Q: How does the starting antibody Fv sit on its target, a bacterial addiction module antidote protein of the HigA family?

Target: MAMHNPPHPGSILREDVLPELDITVNQVAEQVGVNRVTLSRVINEHSGVSVEMALKLEAWYDQLGYKGGRAEHWLKMQLAHDLWQARQHAA

Starting design: VH: QVQLQQSGPRLVRPSQTLSLTCAISGDSSIGGGHQVSWIRQSPSRGLEWLGRTNSSSSRRNYYAVSVKSRITVNPDTSRNQFTLQLNSVTPEDTALYYCARAEGFGIFPWYFDYWGQGTLVTVSS VL: QSALTQPASVSGSPGQSITISCTGTSSDDEYGIVDSWYQQHPDKAPKVLLYDDSERPSGVSSRFSGSKSGNTASLTISGLQAEDQADYHCSSYEFTMQWVFGGGTKLTVL

In silico complex, binder last:
């Protein structure tokens, strides 16, 4: 189903994932395997989730021992966000 | 083992607020935060997900569009409880109400693994 | 009305295989994050049978299997038994951060 104004996946990390962890953004970046600036741009919605980032997030969920967080799920969220945003500008 | 125990009134008058509580007991060592949803069931609508709270309390709650203007789901992590408040009820809100836990990290729960016993709430004059 | 459409009822005889379908009402259903199936006996809470399209939690019989093609998910029950008589619900966790349930299917074992 199409969502009205789908959130950027970076906002999901910022609002729903990171607050459940008792570690810093620097520590998350280290665990994910990216530099802090790369992660910060994603969580502040200045960069999208790339295929490489999606795979790293998937591996990160595996390292934490959680199910979910599959690369395709992150990429589907990014696609939905980008399509909705593009359609608003085309109107 | 994890158990979800529901409590609250079974009869509510129209225009009032329906309030239910879900208490979680048992092994709390399951990873990530506890994410509890409220789901109701009626003959006319079947199972209907109503909303959930973020386990970190106060970050972001998610509510079904159909009830978004009337619903609040709040955690009380100090008592390992979750509450549902549904304002301005009508007879159409008569249903069997469940709380259910989705095990998962962040926004990626993948199924409801534990359910409360259900509370039949009747909304009538 | 539910965004996930299931047949209202299906029936089968012991030993047969039956399939219950769950179809999205729009082409965007394949953007859902997770498909799951629940079994519900009378006066009981639902119990998960399948998640993530086809994964079975521990303790769920291999007679229950799942598949998905386009916007249609299917639950197959092989070797039908009397105790399989129940209501069956499909569910999707949308990346809109909402759960959606199908209308349910009553399975009768004759």
């Amino acid at each position: 189903m199409a969502m009205h104004n789908p959130p950027h996946p970076g906002s999901i990390l910022r609002e729903d994932v990171l607050p459940e962890l008792d570690i810093t953004v620097n520590q998350v970046a280290e665990q994910v395997g990216v530099n802090r600036v790369t992660l910060s741009r994603v969580i502040n919605e200045h960069s999208g989730v790339s295929v490489e980032m999606a795979l790293k997030l998937e591996a990160w969920y595996d390292q934490l021992g959680y199910k979910g967080g599959r690369a395709e799920h992150w990429l589907k969220m990014q696609l939905a966000h980008d399509l909705w945003q593009a359609r608003q500008h085309a109107a | 083992q994890v158990q979800l125990q529901q409590s609250g009134p079974r009869l509510v008058r129209p225009s009032q607020t329906l309030s239910l509580t879900c208490a979680i007991s048992g092994d709390s060592s399951i990873g990530g935060g506890h994410q509890v949803s409220w789901i109701r069931q009626s003959p006319s609508r079947g199972l209907e997900w109503l909303g959930r709270t973020n386990s970190s309390s106060s970050r972001r709650n998610y509510y079904a569009v159909s009830v978004k203007s009337r619903i609040t789901v709040n955690p009380d992590t100090s008592r390992n409880q979750f509450t549902l408040q549904l304002n301005s009820v009508t007879p159409e809100d008569t249903a069997l109400y469940y709380c259910a836990r989705a095990e998962g990290f962040g926004i990626f729960p993948w199924y409801f693994d534990y359910w409360g016993q259900g509370t039949l709430v009747t909304v009538s004059s | 009305q539910s965004a996930l459409t299931q047949p209202a009822s299906v029936s089968g005889s012991p030993g047969q295989s039956i399939t219950i379908s769950c179809t999205g009402t729009s082409s965007d259903d394949e953007y859902g994050i997770v498909d799951s199936w629940y079994q519900q006996h009378p006066d009981k809470a639902p119990k998960v049978l399948l998640y993530d399209d086809s994964e079975r939690p521990s303790g769920v019989s291999s007679r229950f299997s799942g598949s998905k093609s386009g916007n249609t998910a299917s639950l197959t029950i092989s070797g039908l038994q009397a105790e399989d008589q129940a209501d069956y619900h499909c569910s999707s966790y949308e990346f809109t951060m909402q759960w959606v349930f199908g209308g349910g299917t009553k399975l009768t074992v004759l």

A: Numbering runs sequentially along each chain; binder residues carry VH or VL, and the rest are the target's. VH Phe105, VH Ile107 and VH Phe108 cover a largely hydrophobic patch including Val17, Tyr61, Trp74 and Met77. CDR-H2 meets acidic Asp16 and Glu20, while VL reaches Met3 and the helix bearing His73. All structures and binding outcomes here are computed, not measured.

Q: What do VH Phe105Leu and VH Ile107Gly do?

A: The phenylalanine contacts Val17, Glu20, Leu21, Tyr61 and Tyr66; the isoleucine, Ile12, Asp16 and Met77. Predicted binding improves, making this the running best. Leucine keeps the same packing partners, glycine only grazes the target, and VH Trp110 gains Arg70 and His73. Less bulk may let the loop settle.

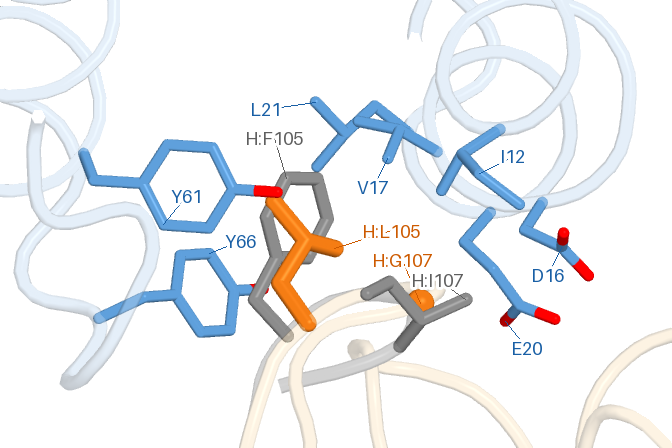
VH Phe105Leu and VH Ile107Gly near Ile12, Val17 and Tyr61, with old side chains gray, new ones orange and target residues blue. Dashes in these pictures mark polar contacts in a single prediction; the text goes by what most predictions agree on, which may be fewer bonds.

Q: And VL Phe95Val with VL Thr96Asn?

A: Both original residues touch Met3, and the phenylalanine also meets Lys76, Met77 and Ala80. The variant scores above the running best and replaces it. Those contacts persist, VL Tyr31 reaches Met3, the VL Gly32 backbone hydrogen-bonds to Lys76, and VL Asp52 forms a salt bridge with Arg70. Together the swaps may seat VL more closely.

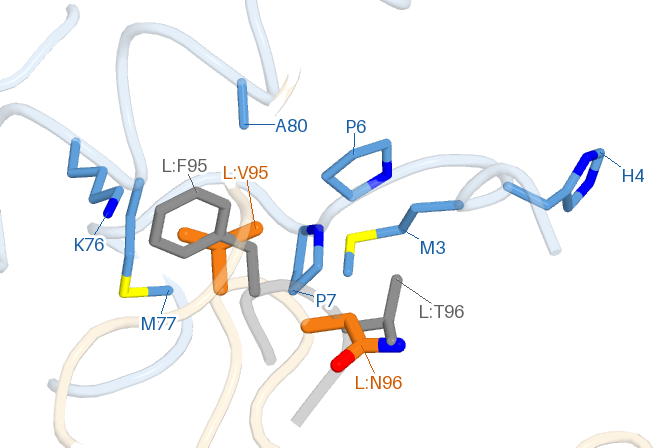
VL Phe95Val and VL Thr96Asn beside Met3, Lys76 and Met77.

Q: What about VH Arg59Gln with VH Gly107Pro?

A: The arginine rests on Pro19, and the glycine brushes Ile12 and Asp16. Predicted binding is reduced. Glutamine retains Pro19 and proline meets Ile12, but VH Phe108 loses Ile12 and VH Trp110 loses packing against Lys67 and Gly68. Rigid proline may distort the loop.

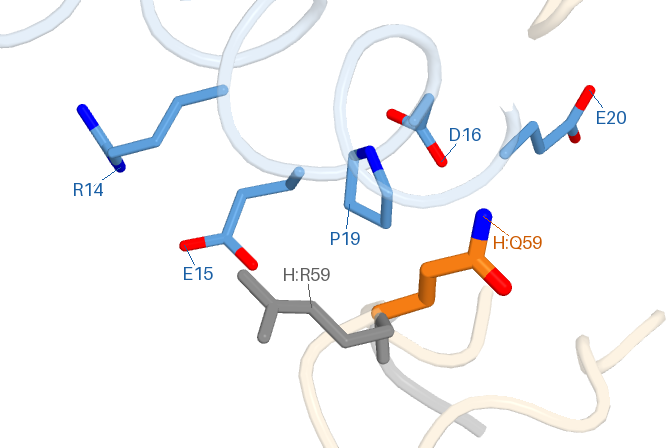
VH Arg59Gln near Pro19.

Q: How do VH Ser55Arg and VL Tyr31Ile fare?

A: The serine has no consistent partner here, while the tyrosine lies against Met3. This variant scores below the running best. Arginine only skims Glu20, isoleucine scarcely reaches Met3, and VH Phe108 loses Ile12. Lost packing probably goes uncompensated.

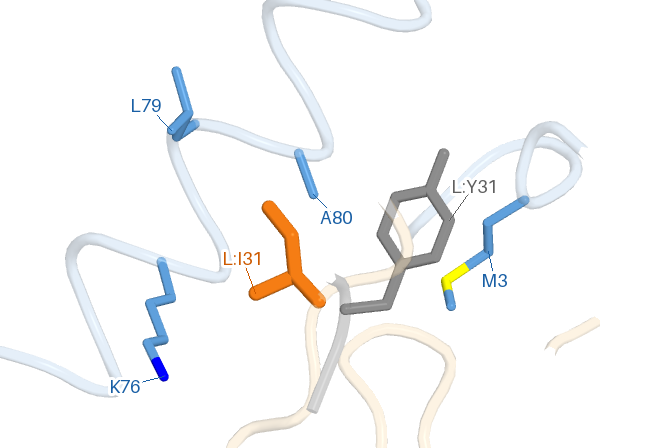
VL Tyr31Ile near Met3 and Lys76.

Q: What follows from VH Leu105Asn and VH Phe108Tyr?

A: In the current model, the leucine contacts Tyr66, and the phenylalanine nestles among Ile12, Tyr61, Gly68, Gly69, His73, Trp74 and Met77. The pair reduces predicted binding. Asparagine keeps Tyr66 and VL Ile33 gains a backbone hydrogen bond to His73, but tyrosine loses Ile12 and Gly68. Added polarity may suit this patch poorly.

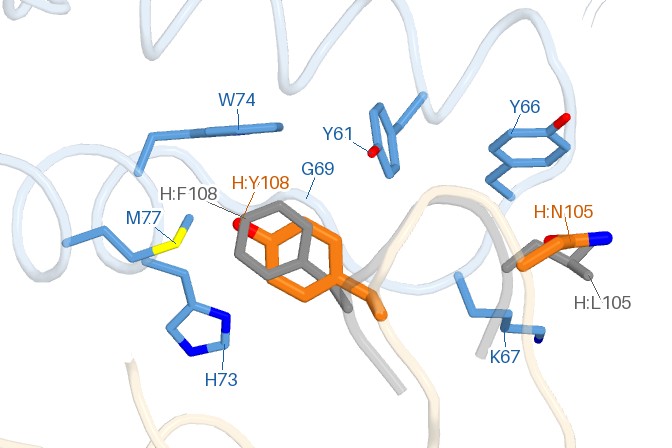
VH Leu105Asn and VH Phe108Tyr among Tyr61, Tyr66 and Trp74.

Q: And VH Leu105Ile with VL Asn96Leu?

A: The old residues touch Tyr66 and Met3, respectively. The result scores below the running best. Isoleucine adds Glu20, Leu21 and Tyr61, and the new leucine adds Pro6, but the salt bridge from VL Asp52 to Arg70 disappears. The extra packing may come at a cost elsewhere.

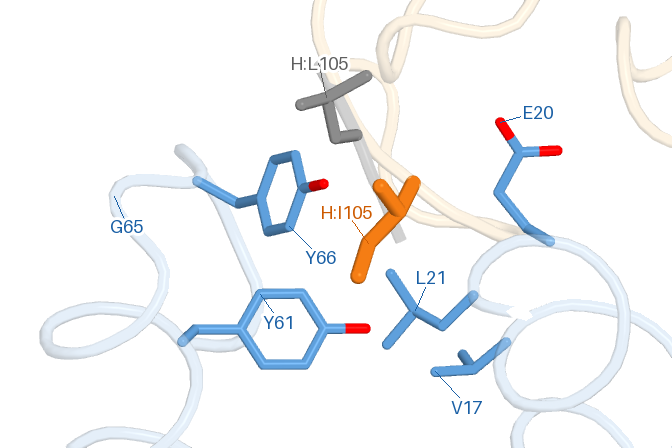
VH Leu105Ile beside Leu21, Tyr61 and Tyr66.

Q: What do VH Glu103Arg and VH Trp110Tyr change?

A: The glutamate forms a salt bridge with Lys67; the tryptophan contacts Lys67, Gly68 and Arg70. Predicted binding is about unchanged, so neither swap is kept. Arginine finds no steady partner and the Arg70 salt bridge also goes. Tyrosine keeps a hydrogen bond to the Lys67 backbone and adds one to Gly68, perhaps compensating.

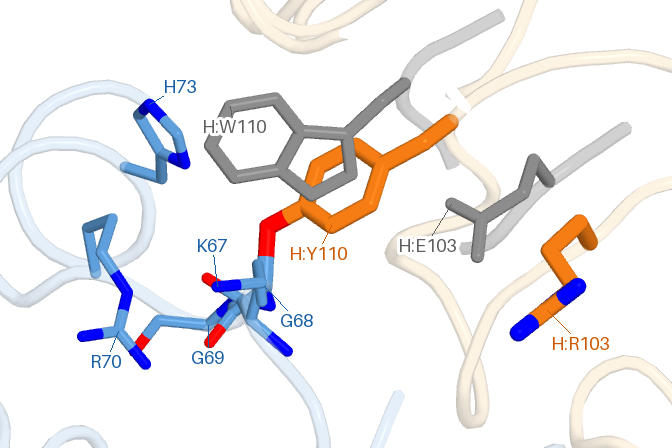
VH Glu103Arg and VH Trp110Tyr near Lys67, Gly68 and Arg70.

Q: How about VH Gly32Ile with VL Ile33Leu?

A: The glycine grazes Glu20, and VL Ile33 rests against His73 and Met77. Predicted binding is improved, and both swaps carry forward. The new isoleucine lightly touches Glu20, Leu21 and Tyr66. Leucine meets His73 and Lys76, its backbone hydrogen-bonding to His73. A better fit along that helix is plausible, though neither swap is tested alone.

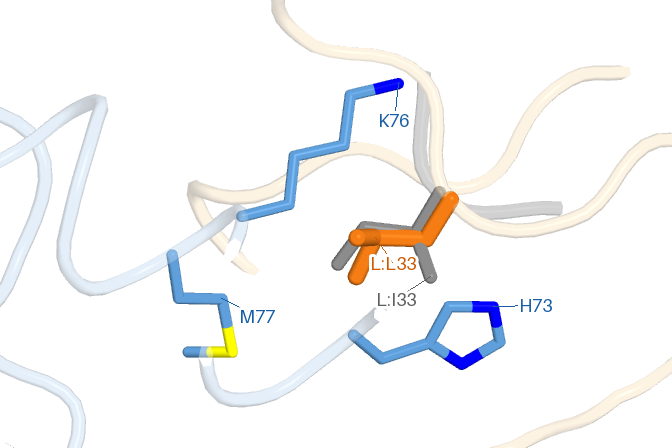
VL Ile33Leu beside His73, Lys76 and Met77.

Q: What does VL Val34Tyr do?

A: The valine hardly reaches His73. This variant scores above the running best and takes its place. Tyrosine packs against His73, probably thanks to its longer reach. That apparently outweighs losing VH Trp110's packing on Arg70 and hydrogen bonds from VL Leu33 to His73 and VL Tyr51 to Lys67.

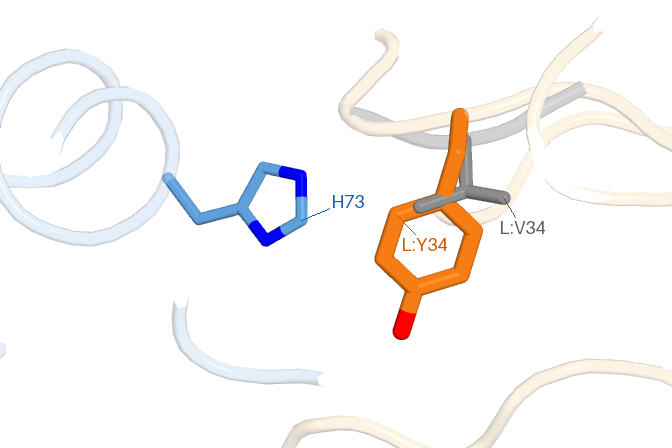
VL Val34Tyr beside His73.

Q: And VH Ser56Gln?

A: The serine brushes Glu20. The variant scores about level with the running best and is set aside. Glutamine also just brushes Glu20, suggesting a peripheral position.

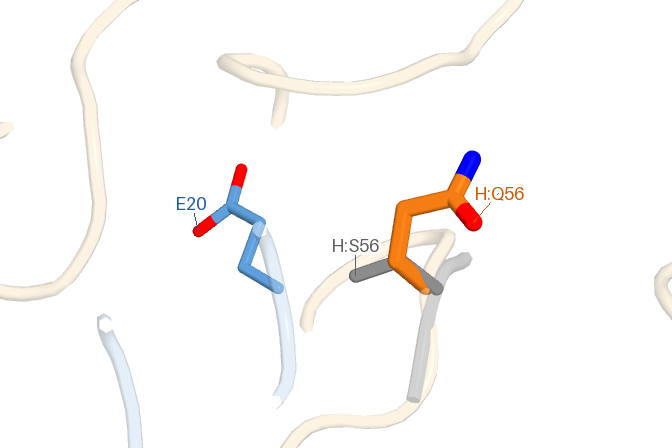
VH Ser56Gln near Glu20.

Q: What happens with VL Asp29Asn and VL Val95Ala?

A: The aspartate has no stable contact, whereas the valine touches Met3, Lys76, Met77 and Ala80. Predicted binding is reduced. Asparagine stays unengaged, alanine retains only Met77, and VL Tyr31 loses a hydrogen bond to the Met3 backbone. Alanine is probably too small for the space.

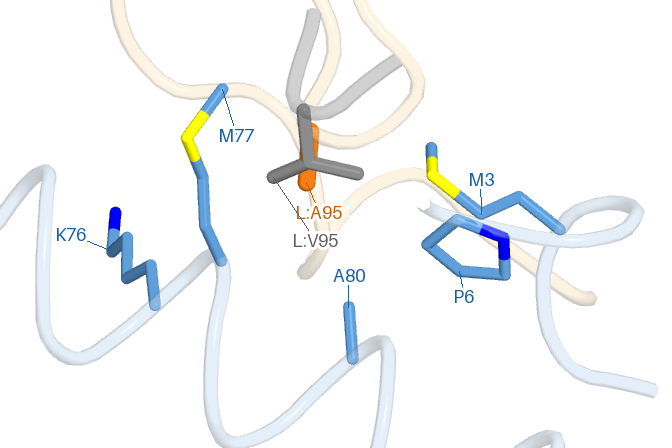
VL Val95Ala among Met3, Lys76, Met77 and Ala80.

Q: What about VH Gly33Asn with VL Tyr31Leu?

A: The glycine's backbone hydrogen-bonds to Glu20; the tyrosine covers Ala2 and Met3 and bonds to the latter's backbone. This variant scores far below the running best. Asparagine meets Tyr66 instead, and leucine keeps only Met3 packing. Losing both hydrogen bonds likely contributes.

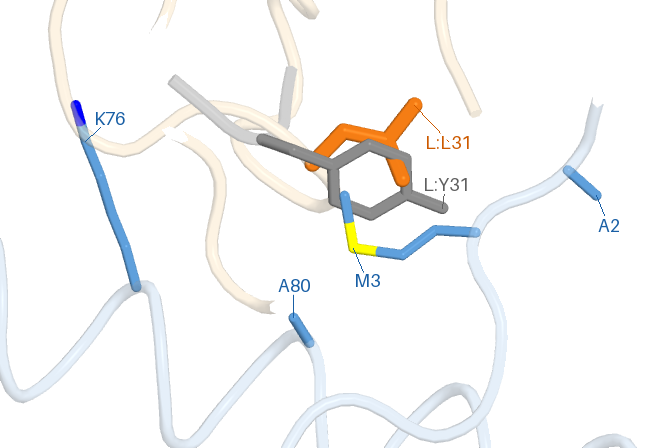
VL Tyr31Leu near Ala2 and Met3.

Q: How do VH Arg60Thr and VL Leu33His fare?

A: The arginine lies against Glu15 and forms a salt bridge with Asp16; the leucine contacts His73, Lys76 and Met77. Predicted binding is greatly reduced. Threonine touches Asp16 and hydrogen-bonds to the Glu15 backbone, histidine has no lasting contact, and VH Phe108 loses Tyr61, Gly68 and Gly69. Lost charge pairing and lost packing may both matter.

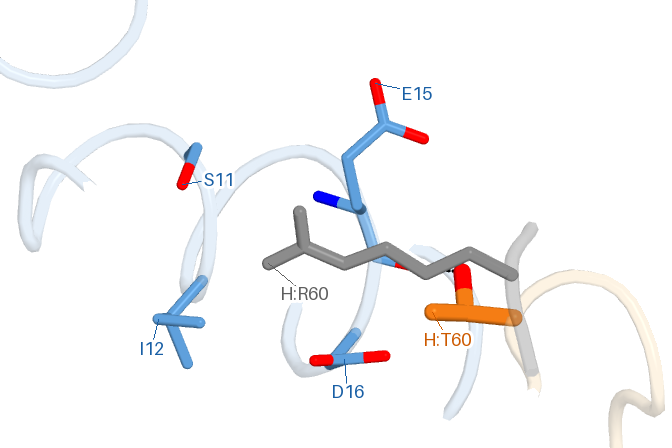
VH Arg60Thr beside Glu15 and Asp16.

Q: And VH Ser56Gly?

A: The serine still skims Glu20. Predicted binding is essentially unchanged, and the running best stands. Glycine makes no steady contact, while VH Trp110 gains His73. The serine side chain seems to contribute little.

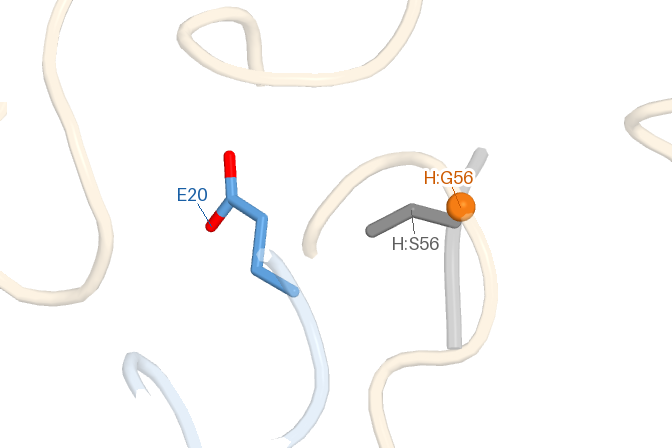
VH Ser56Gly near Glu20.

Q: What do VH Gly106Arg and VL Tyr31Leu do together?

A: The glycine's backbone hydrogen-bonds to Glu20, and the tyrosine holds Ala2 and Met3. The variant scores below the running best. Arginine forms a salt bridge with Glu20 and contacts Val17, Tyr61 and Tyr66, but VH Leu105 loses Val17, Glu20 and Leu21, and VL Leu31 has no stable partner. Arginine may displace its neighbour, though losing the tyrosine could also explain the drop.

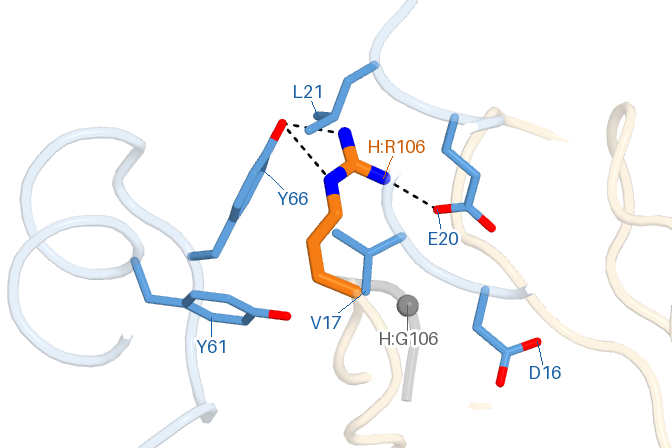
VH Gly106Arg among Val17, Glu20, Tyr61 and Tyr66.

Q: Which design is best overall?

A: The one combining VH Gly32Ile, VH Phe105Leu, VH Ile107Gly, VL Ile33Leu, VL Val34Tyr, VL Phe95Val and VL Thr96Asn. It scores far above the start, with a confidently predicted interface.

Final design: VH: QVQLQQSGPRLVRPSQTLSLTCAISGDSSIGIGHQVSWIRQSPSRGLEWLGRTNSSSSRRNYYAVSVKSRITVNPDTSRNQFTLQLNSVTPEDTALYYCARAEGLGGFPWYFDYWGQGTLVTVSS VL: QSALTQPASVSGSPGQSITISCTGTSSDDEYGLYDSWYQQHPDKAPKVLLYDDSERPSGVSSRFSGSKSGNTASLTISGLQAEDQADYHCSSYEVNMQWVFGGGTKLTVL

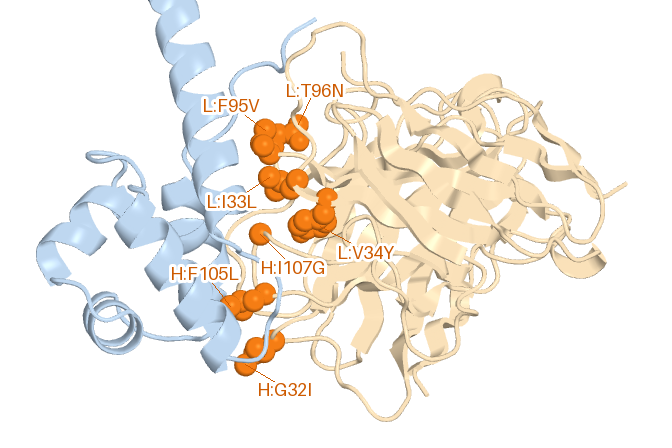
The final complex, with the target pale blue, the binder pale orange and changed side chains as orange spheres.

Q: What does this target want from a binder?

A: The predictions favor a hydrophobic centre, with VH Leu105 against Val17, Leu21 and Tyr61, and VH Phe108 against Trp74 and Met77. They favor glycines at VH 33 and VH 106, whose backbones bond to Glu20, another at VH 107, and positive VH Arg60 opposite Asp16. Nonpolar VL Leu33 and VL Val95 fit along the helix bearing Lys76, while aromatic VL Tyr31 and VL Tyr34 cover Met3 and His73, respectively.

They disfavor polar swaps in the centre, proline or bulk replacing those glycines, shrinking VL Val95, and giving up VL Tyr31 or VH Arg60. Most of this is inferred from paired swaps; only VL Val34Tyr is isolated as improving predicted binding.